# Designing a nanobody against insect profilin

A tyrosine stands on the last helix of profilin, an actin-binding protein, among leucines and beside a β-strand. A 121-residue nanobody meets this surface with its binding loops (CDRs) and framework. All structures and binding outcomes here are computed predictions, not assay measurements.

Target: MKQFLGLKVTKEELAKIVQGFDNQDILTSGGVTLAGSRYIYLSGTDRVIRAKLGKFGVHCMKTQQAVVVSLYEDPIQPQQAASVVEKLGDYLITCGY

Starting binder: EVQLVESGGGLVQPGGSLRLSCAASGRTSGIAIMGWFRQAPGKGRELVASINMRTGSTYYPDSVEGRFTISRDNAKRMVYLQMNSLRAEDTAVYYCAALSRIIPGVFINYWGQGTQVTVSS

Modelled complex:
Amino acid sequence: MKQFLGLKVTKEELAKIVQGFDNQDILTSGGVTLAGSRYIYLSGTDRVIRAKLGKFGVHCMKTQQAVVVSLYEDPIQPQQAASVVEKLGDYLITCGY
Amino acid sequence: EVQLVESGGGLVQPGGSLRLSCAASGRTSGIAIMGWFRQAPGKGRELVASINMRTGSTYYPDSVEGRFTISRDNAKRMVYLQMNSLRAEDTAVYYCAALSRIIPGVFINYWGQGTQVTVSS
Repeated sequence: MKQFLGLKVTKEELAKIVQGFDNQDILTSGGVTLAGSRYIYLSGTDRVIRAKLGKFGVHCMKTQQAVVVSLYEDPIQPQQAASVVEKLGDYLITCGY
Repeated sequence: EVQLVESGGGLVQPGGSLRLSCAASGRTSGIAIMGWFRQAPGKGRELVASINMRTGSTYYPDSVEGRFTISRDNAKRMVYLQMNSLRAEDTAVYYCAALSRIIPGVFINYWGQGTQVTVSS
């Protein structure tokens, strides 16, 4: 299944992720939907949301000015995905985002 | 959505040079940052270069500073990684990455499928 090719993420899907940092029931009950695919909520904090669908994972991180949504697949591990997303978030801040 | 396709990988001798290319297509107007990560066998993905697509400002970690240069063309749909003075430890799959803003305050990270760089005698 090639979830990343040509599929369209919607503004409504992203808005629910943003809301889920403050109200996780949205995501625990409805999952994390991206480009029409529903990922099973795994865990979250006030700054991190993690979900999976088979070999595909979603790692979302909230910075002070932004939310970064990263999609990954095996063999990348959750800790590796977290490290990558953190570096991208840090770089966004230095770029004024 | 954004599709990223890398090219330019291959086998090169230590001390040699290689130039990687990344073509972005699809909904590219929102792309704010592009960059390159690499992943050696058994290791995590590490950032090796990034560029602010609005200003042209770049970042490099110490491990590649002075040897790697990221650049973009005038069409702003291509980024390049010039790799000079290559070492065995630069051997990895190199991935193009993009951060695209879809709505205010929310970015999606897109990845290419990677291109292999092997530095060996």

Numbering is sequential along each chain, not by an antibody scheme. Each round mutates the incumbent, the best binder so far, and is judged against it.

## CDR3 and the target's strand

Could leucine in place of Gly105, with serine in place of Asn109, boost binding? No, predicted binding falls sharply. Leu105 keeps the backbone hydrogen bond to the target's Val67 and adds packing on Gln65 and Ala66. The shorter Ser109 still bonds to the target's Val69 and Ser70 but stops packing on Ser70 and Leu88, which may leave the fit looser.

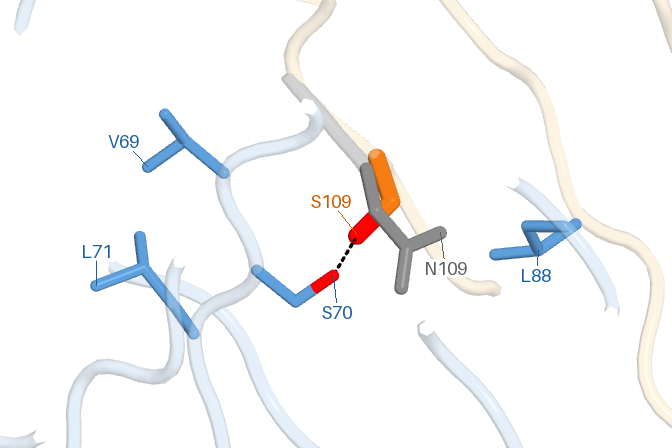
Serine replaces Asn109 near the target's Val69, Ser70 and Leu88, with the old side chain gray, the new one orange and target residues blue. The close-ups each come from a single predicted structure, whose polar contacts are dashed; the description keeps to bonds found in a majority of the models.

What follows from leucine in place of both Pro104 and Ile108, with aspartate in place of Asn109? Predicted binding improves, and this becomes the incumbent. Leu108 trades the target's Val9 and Leu14 for Leu5 and Val69. Asp109 keeps the hydrogen bond to the target's Ser70 but loses the backbone bond to Val69, while Leu104 makes no steady contact. Hydrophobic repacking may help, though no mutation can be credited alone.

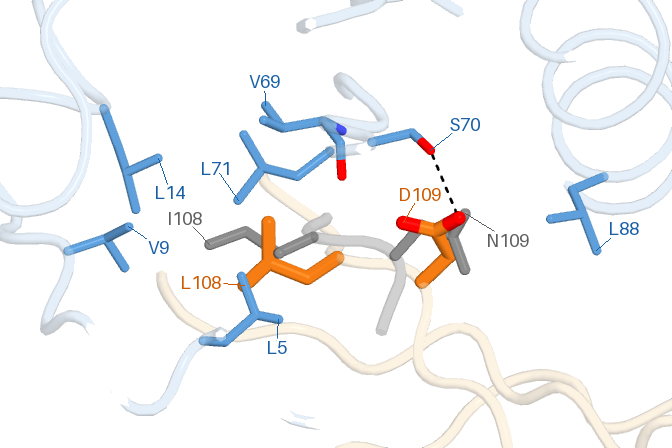
Aspartate replaces Asn109 and leucine replaces Ile108, near the target's Leu5, Val69 and Ser70.

## The loops facing the target's helices

Does leucine in place of Tyr59, with valine in place of Ile102, weaken or strengthen the association? It is predicted to strengthen it, and both carry forward. In CDR2, Leu59 packs on the target's Tyr91 as tyrosine did, while CDR3's Val102 only grazes the target's Leu14. The gain may arise elsewhere, as the binder's Leu108 and Tyr110 settle against the target's Phe4.

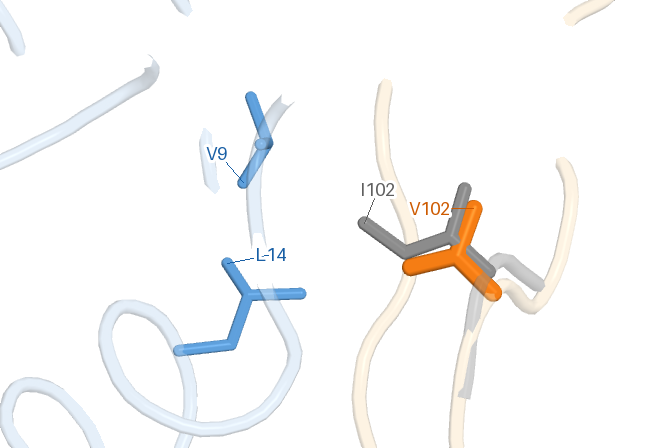
Valine replaces Ile102 beside the target's Val9 and Leu14.

Are valine in place of Ile51, methionine in place of Asn52 and alanine in place of Thr58 tolerated? No, much predicted affinity is lost. Positions 51 and 58 give up only glancing contact with the target's Tyr91. Met52 still packs on the target's Cys95 but lacks asparagine's hydrogen bond involving the backbone at the Tyr91 contact, a plausible cost.

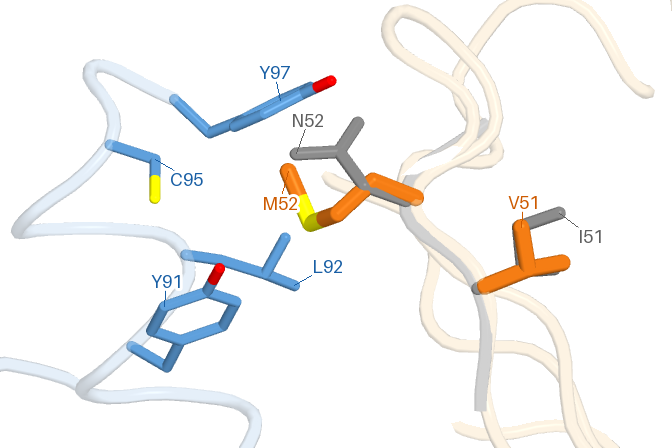
Methionine replaces Asn52 and valine replaces Ile51 near the target's Tyr91 and Cys95, with the old binder laid onto the new pose.

Is binding lost with valine in place of Met34 and proline in place of Ile103? No, the prediction improves, giving a new incumbent. Position 34, in CDR1, has no steady contact before or after. Pro103 keeps the target's Lys11 and releases Leu14, while the binder's Val102 now packs on Leu14 and Leu104 on Lys11. Proline's rigid ring may help position these neighbours.

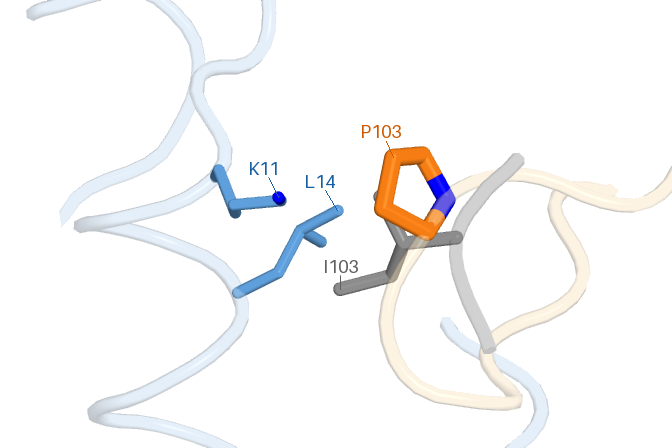
Proline replaces Ile103 beside the target's Lys11 and Leu14.

Could isoleucine in place of Met53 boost binding? Yes, predicted binding rises, and the mutation is kept. Neither side chain steadily touches the target, so contacts do not explain the gain. A β-branched residue might steady CDR2.

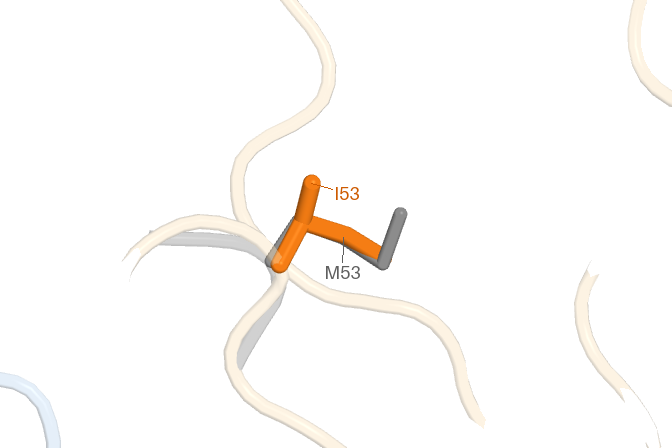
Isoleucine replaces Met53, with no target residue close enough to draw.

## Around the target's Tyr91 and Tyr97

How does the binder fare with methionine in place of Asn52 and glutamate in place of Pro103? Predicted binding is badly impaired. Met52 packs on the target's Cys95 and Tyr97, again without the hydrogen bond to Tyr91. Glu103 touches the target's Lys11 and Leu14, but the binder's Leu104 leaves Leu14. Either mutation could be responsible.

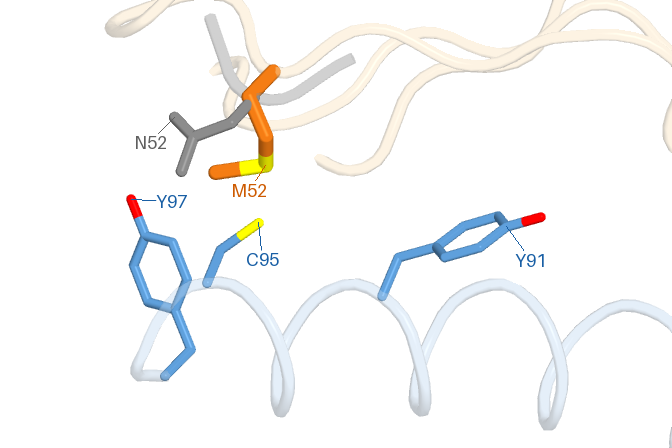
Methionine replaces Asn52 near the target's Tyr91, Cys95 and Tyr97.

Does aspartate in place of Asn52, with methionine in place of Phe107, weaken or strengthen the association? It greatly weakens the predicted association, leaving no reliable binding arrangement. Phe107 had packed on the target's Ala66, Leu92 and Tyr97 while its backbone bonded to Val67 and Val69. Flexible methionine may fill that space poorly, and aspartate puts a charge beside the target's Tyr91.

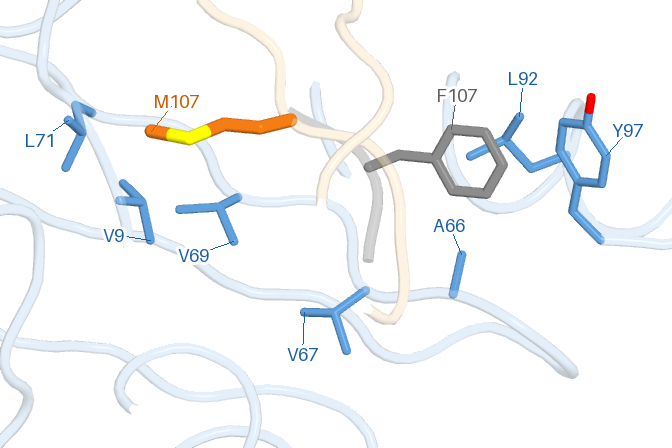
Methionine replaces Phe107 among the target's Ala66, Val67, Leu92 and Tyr97.

Are phenylalanine in place of Asn52 and aspartate in place of Leu108 tolerated? No, predicted affinity collapses, and the binder cannot be placed with confidence. A bulky ring replaces a small polar residue at the target's Tyr91, and a charge replaces the leucine that lay on the target's Phe4 and Val69. Either could upset the fit.

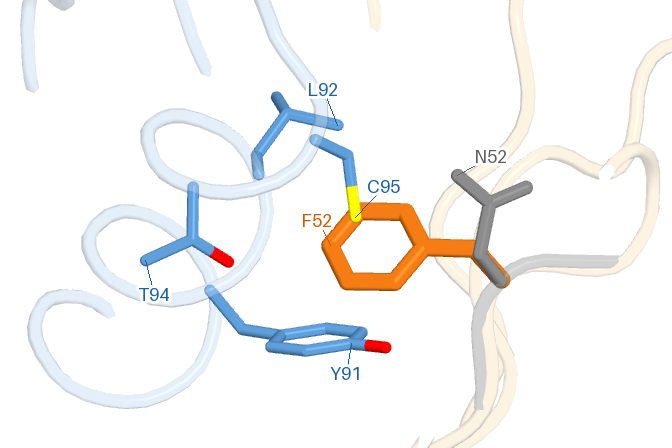
Phenylalanine replaces Asn52 near the target's Tyr91 and Cys95, with the variant laid onto the earlier design's pose.

Is binding lost with leucine in place of Ala32 and glutamate in place of Phe107? Yes, predicted binding declines steeply, with no trustworthy pose. Both original residues packed on the target's Tyr97. Leucine may crowd that ring, and glutamate is probably ill suited to phenylalanine's hydrophobic niche.

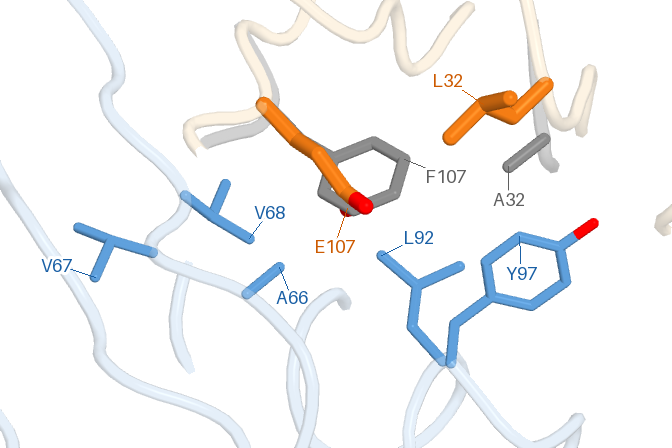
Glutamate replaces Phe107 and leucine replaces Ala32, near the target's Leu92 and Tyr97.

## Along CDR3 and its neighbouring loops

Could isoleucine in place of Pro103, with serine in place of Asp109, boost binding? No, predicted binding drops sharply. Ile103 regains the target's Leu14. Ser109 restores the backbone bond to the target's Val69 and still bonds to Ser70, though it no longer packs there. The binder's framework loses contact with the target's Lys87, hinting at a wider shift.

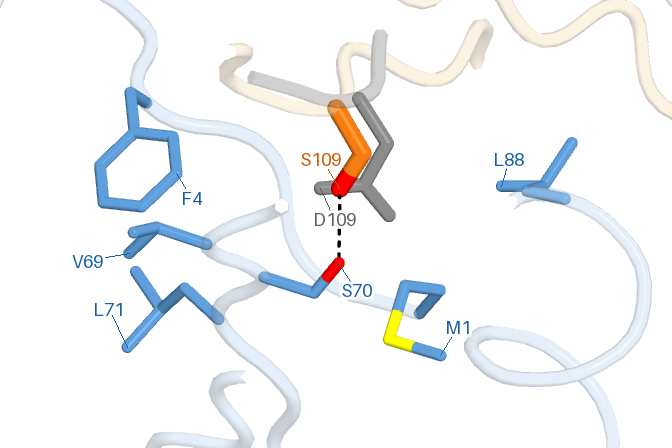
Serine replaces Asp109 near the target's Val69 and Ser70.

What comes of phenylalanine in place of Ser57 and proline in place of Phe107? Predicted binding is severely impaired, and no convincing pose emerges. Ser57 had hydrogen-bonded to the target's Tyr91, where a large ring may not fit. Proline removes Phe107's aromatic packing and lacks the backbone NH used in strand pairing.

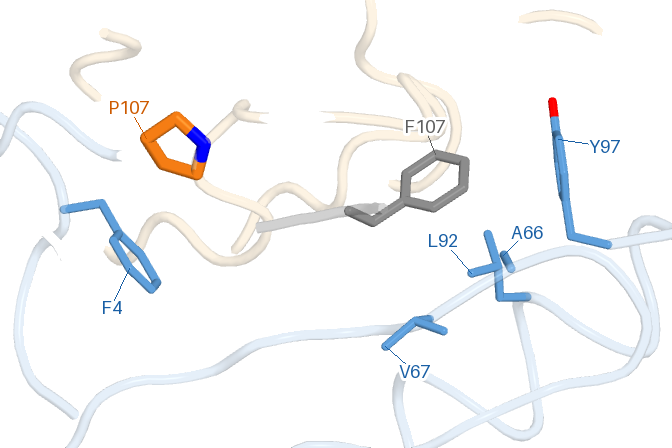
Proline replaces Phe107 near the target's Val67, Leu92 and Tyr97, with the variant laid onto the earlier design's pose.

Does valine in place of Ile33, with glycine in place of Leu104, weaken or strengthen the association? It is predicted to weaken it greatly. Val33 keeps the target's Tyr91 and Leu92 but falls short of Leu88. Gly104 gives up leucine's packing on the target's Lys11, Leu14 and Ala15. Thinner hydrophobic contact with these helices is a likely cause.

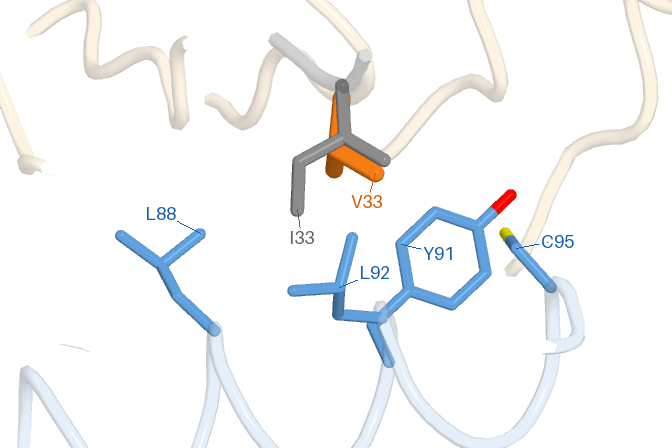
Valine replaces Ile33 beside the target's Leu88, Tyr91 and Leu92.

Are histidine in place of Asn52, leucine in place of Pro103 and serine in place of Asp109 tolerated? No, predicted affinity falls a long way. His52 bonds to the target's Tyr97, abandoning Tyr91 and Cys95. Leu103 reaches the target's Leu14 as the binder's Val102 leaves it. Ser109 keeps the target's Ser70 and adds the backbone bond to Val69, so its contacts reveal no obvious cost.

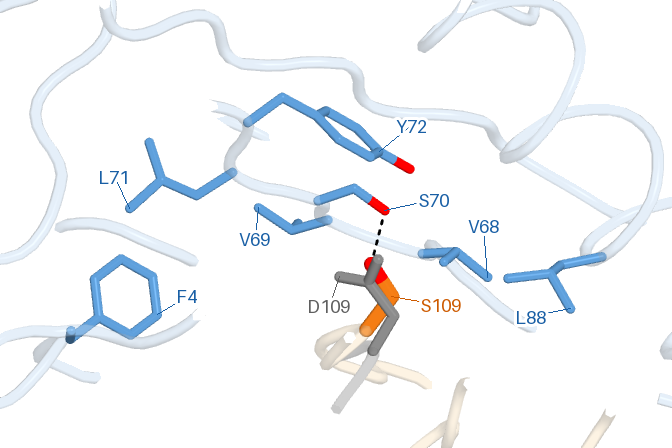
Serine replaces Asp109 beside the target's Val69, Ser70 and Leu71.

## Side chains on the helix surfaces

Is binding lost with tyrosine in place of Leu59 and isoleucine in place of Leu104? No, predicted binding is about the same, and the incumbent stays. Tyr59 still packs on the target's Tyr91, and Ile104 keeps the target's Leu14 and Ala15 while losing Lys11. Both sites seem to accept another sizeable hydrophobic group.

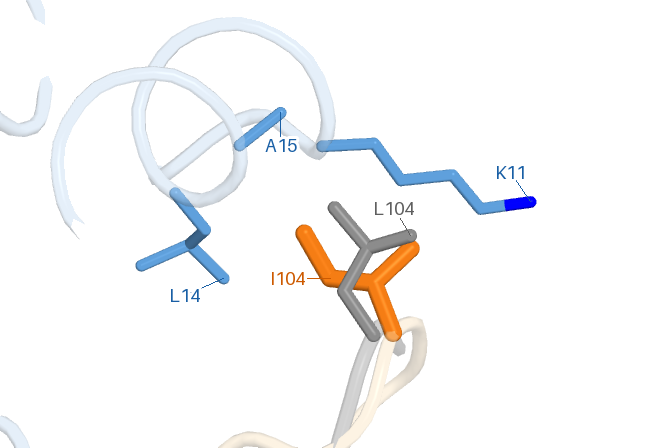
Isoleucine replaces Leu104 near the target's Lys11, Leu14 and Ala15.

Could glycine in place of Leu59, with aspartate in place of Arg101, boost binding? No, predicted binding declines. Gly59 scarcely reaches the target's Tyr91, and CDR3's Asp101 loses arginine's hydrogen bond to the target's Tyr97. The binder's Arg54 bonds to Tyr97 instead, perhaps softening the loss.

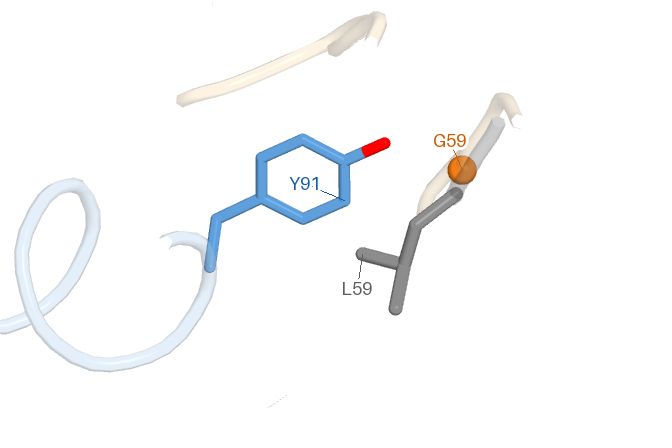
Glycine replaces Leu59 beside the target's Tyr91.

How does the binder fare with valine in place of Ile33 and isoleucine in place of Pro103? Predicted binding is heavily impaired. Val33 again misses the target's Leu88, and Ile103 again adds Leu14, while framework contacts with the target's Leu5 slip away. Both mutations have appeared in other much weaker variants, but neither is tested alone.

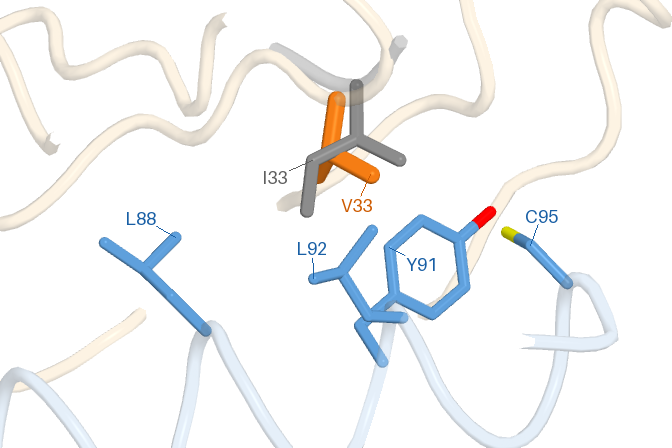
Valine replaces Ile33 near the target's Leu88, Tyr91, Leu92 and Cys95.

## What profilin wants from a binder

The best design is the incumbent from round six, with a confidently modelled interface and far better predicted binding than the start. It carries Val34, Ile53, Leu59, Val102, Pro103, Leu104, Leu108 and Asp109.

Final binder: EVQLVESGGGLVQPGGSLRLSCAASGRTSGIAIVGWFRQAPGKGRELVASINIRTGSTLYPDSVEGRFTISRDNAKRMVYLQMNSLRAEDTAVYYCAALSRVPLGVFLDYWGQGTQVTVSS

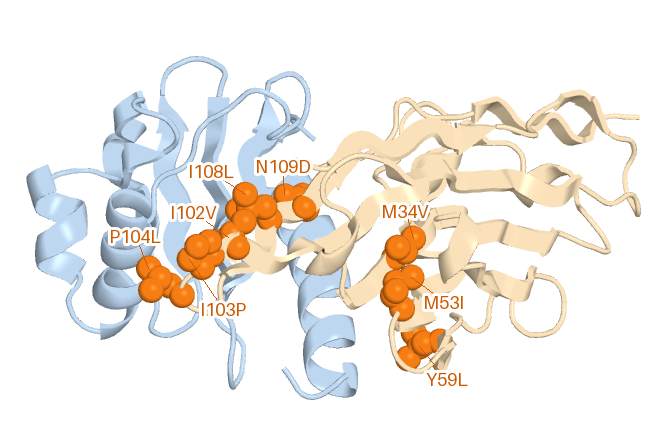
The final complex shows the target in pale blue, the binder in pale orange and side chains that differ from the start as orange spheres.

The predictions favor a CDR3 whose backbone pairs with the target's Val67 and Val69, with aromatic Phe107 set against the target's Leu92 and Tyr97. Around the target's Tyr91, they favor small, neutral, polar Asn52 and Ser57, a sizeable side chain at 59, and Ile33 reaching across to the target's Leu88.

Elsewhere they favor leucine or isoleucine at 104 over the target's Leu14 and Ala15, hydrophobic Leu108 on the target's Phe4 and Val69, and Asp109 at the target's Ser70. Pro103 and Ile53 appear to help indirectly.

They disfavor replacing Asn52, Pro103 or Phe107, shrinking positions 33, 59 or 104, placing charge at 108, and putting serine at 109. These mutations all came with others, so their individual costs remain inferred.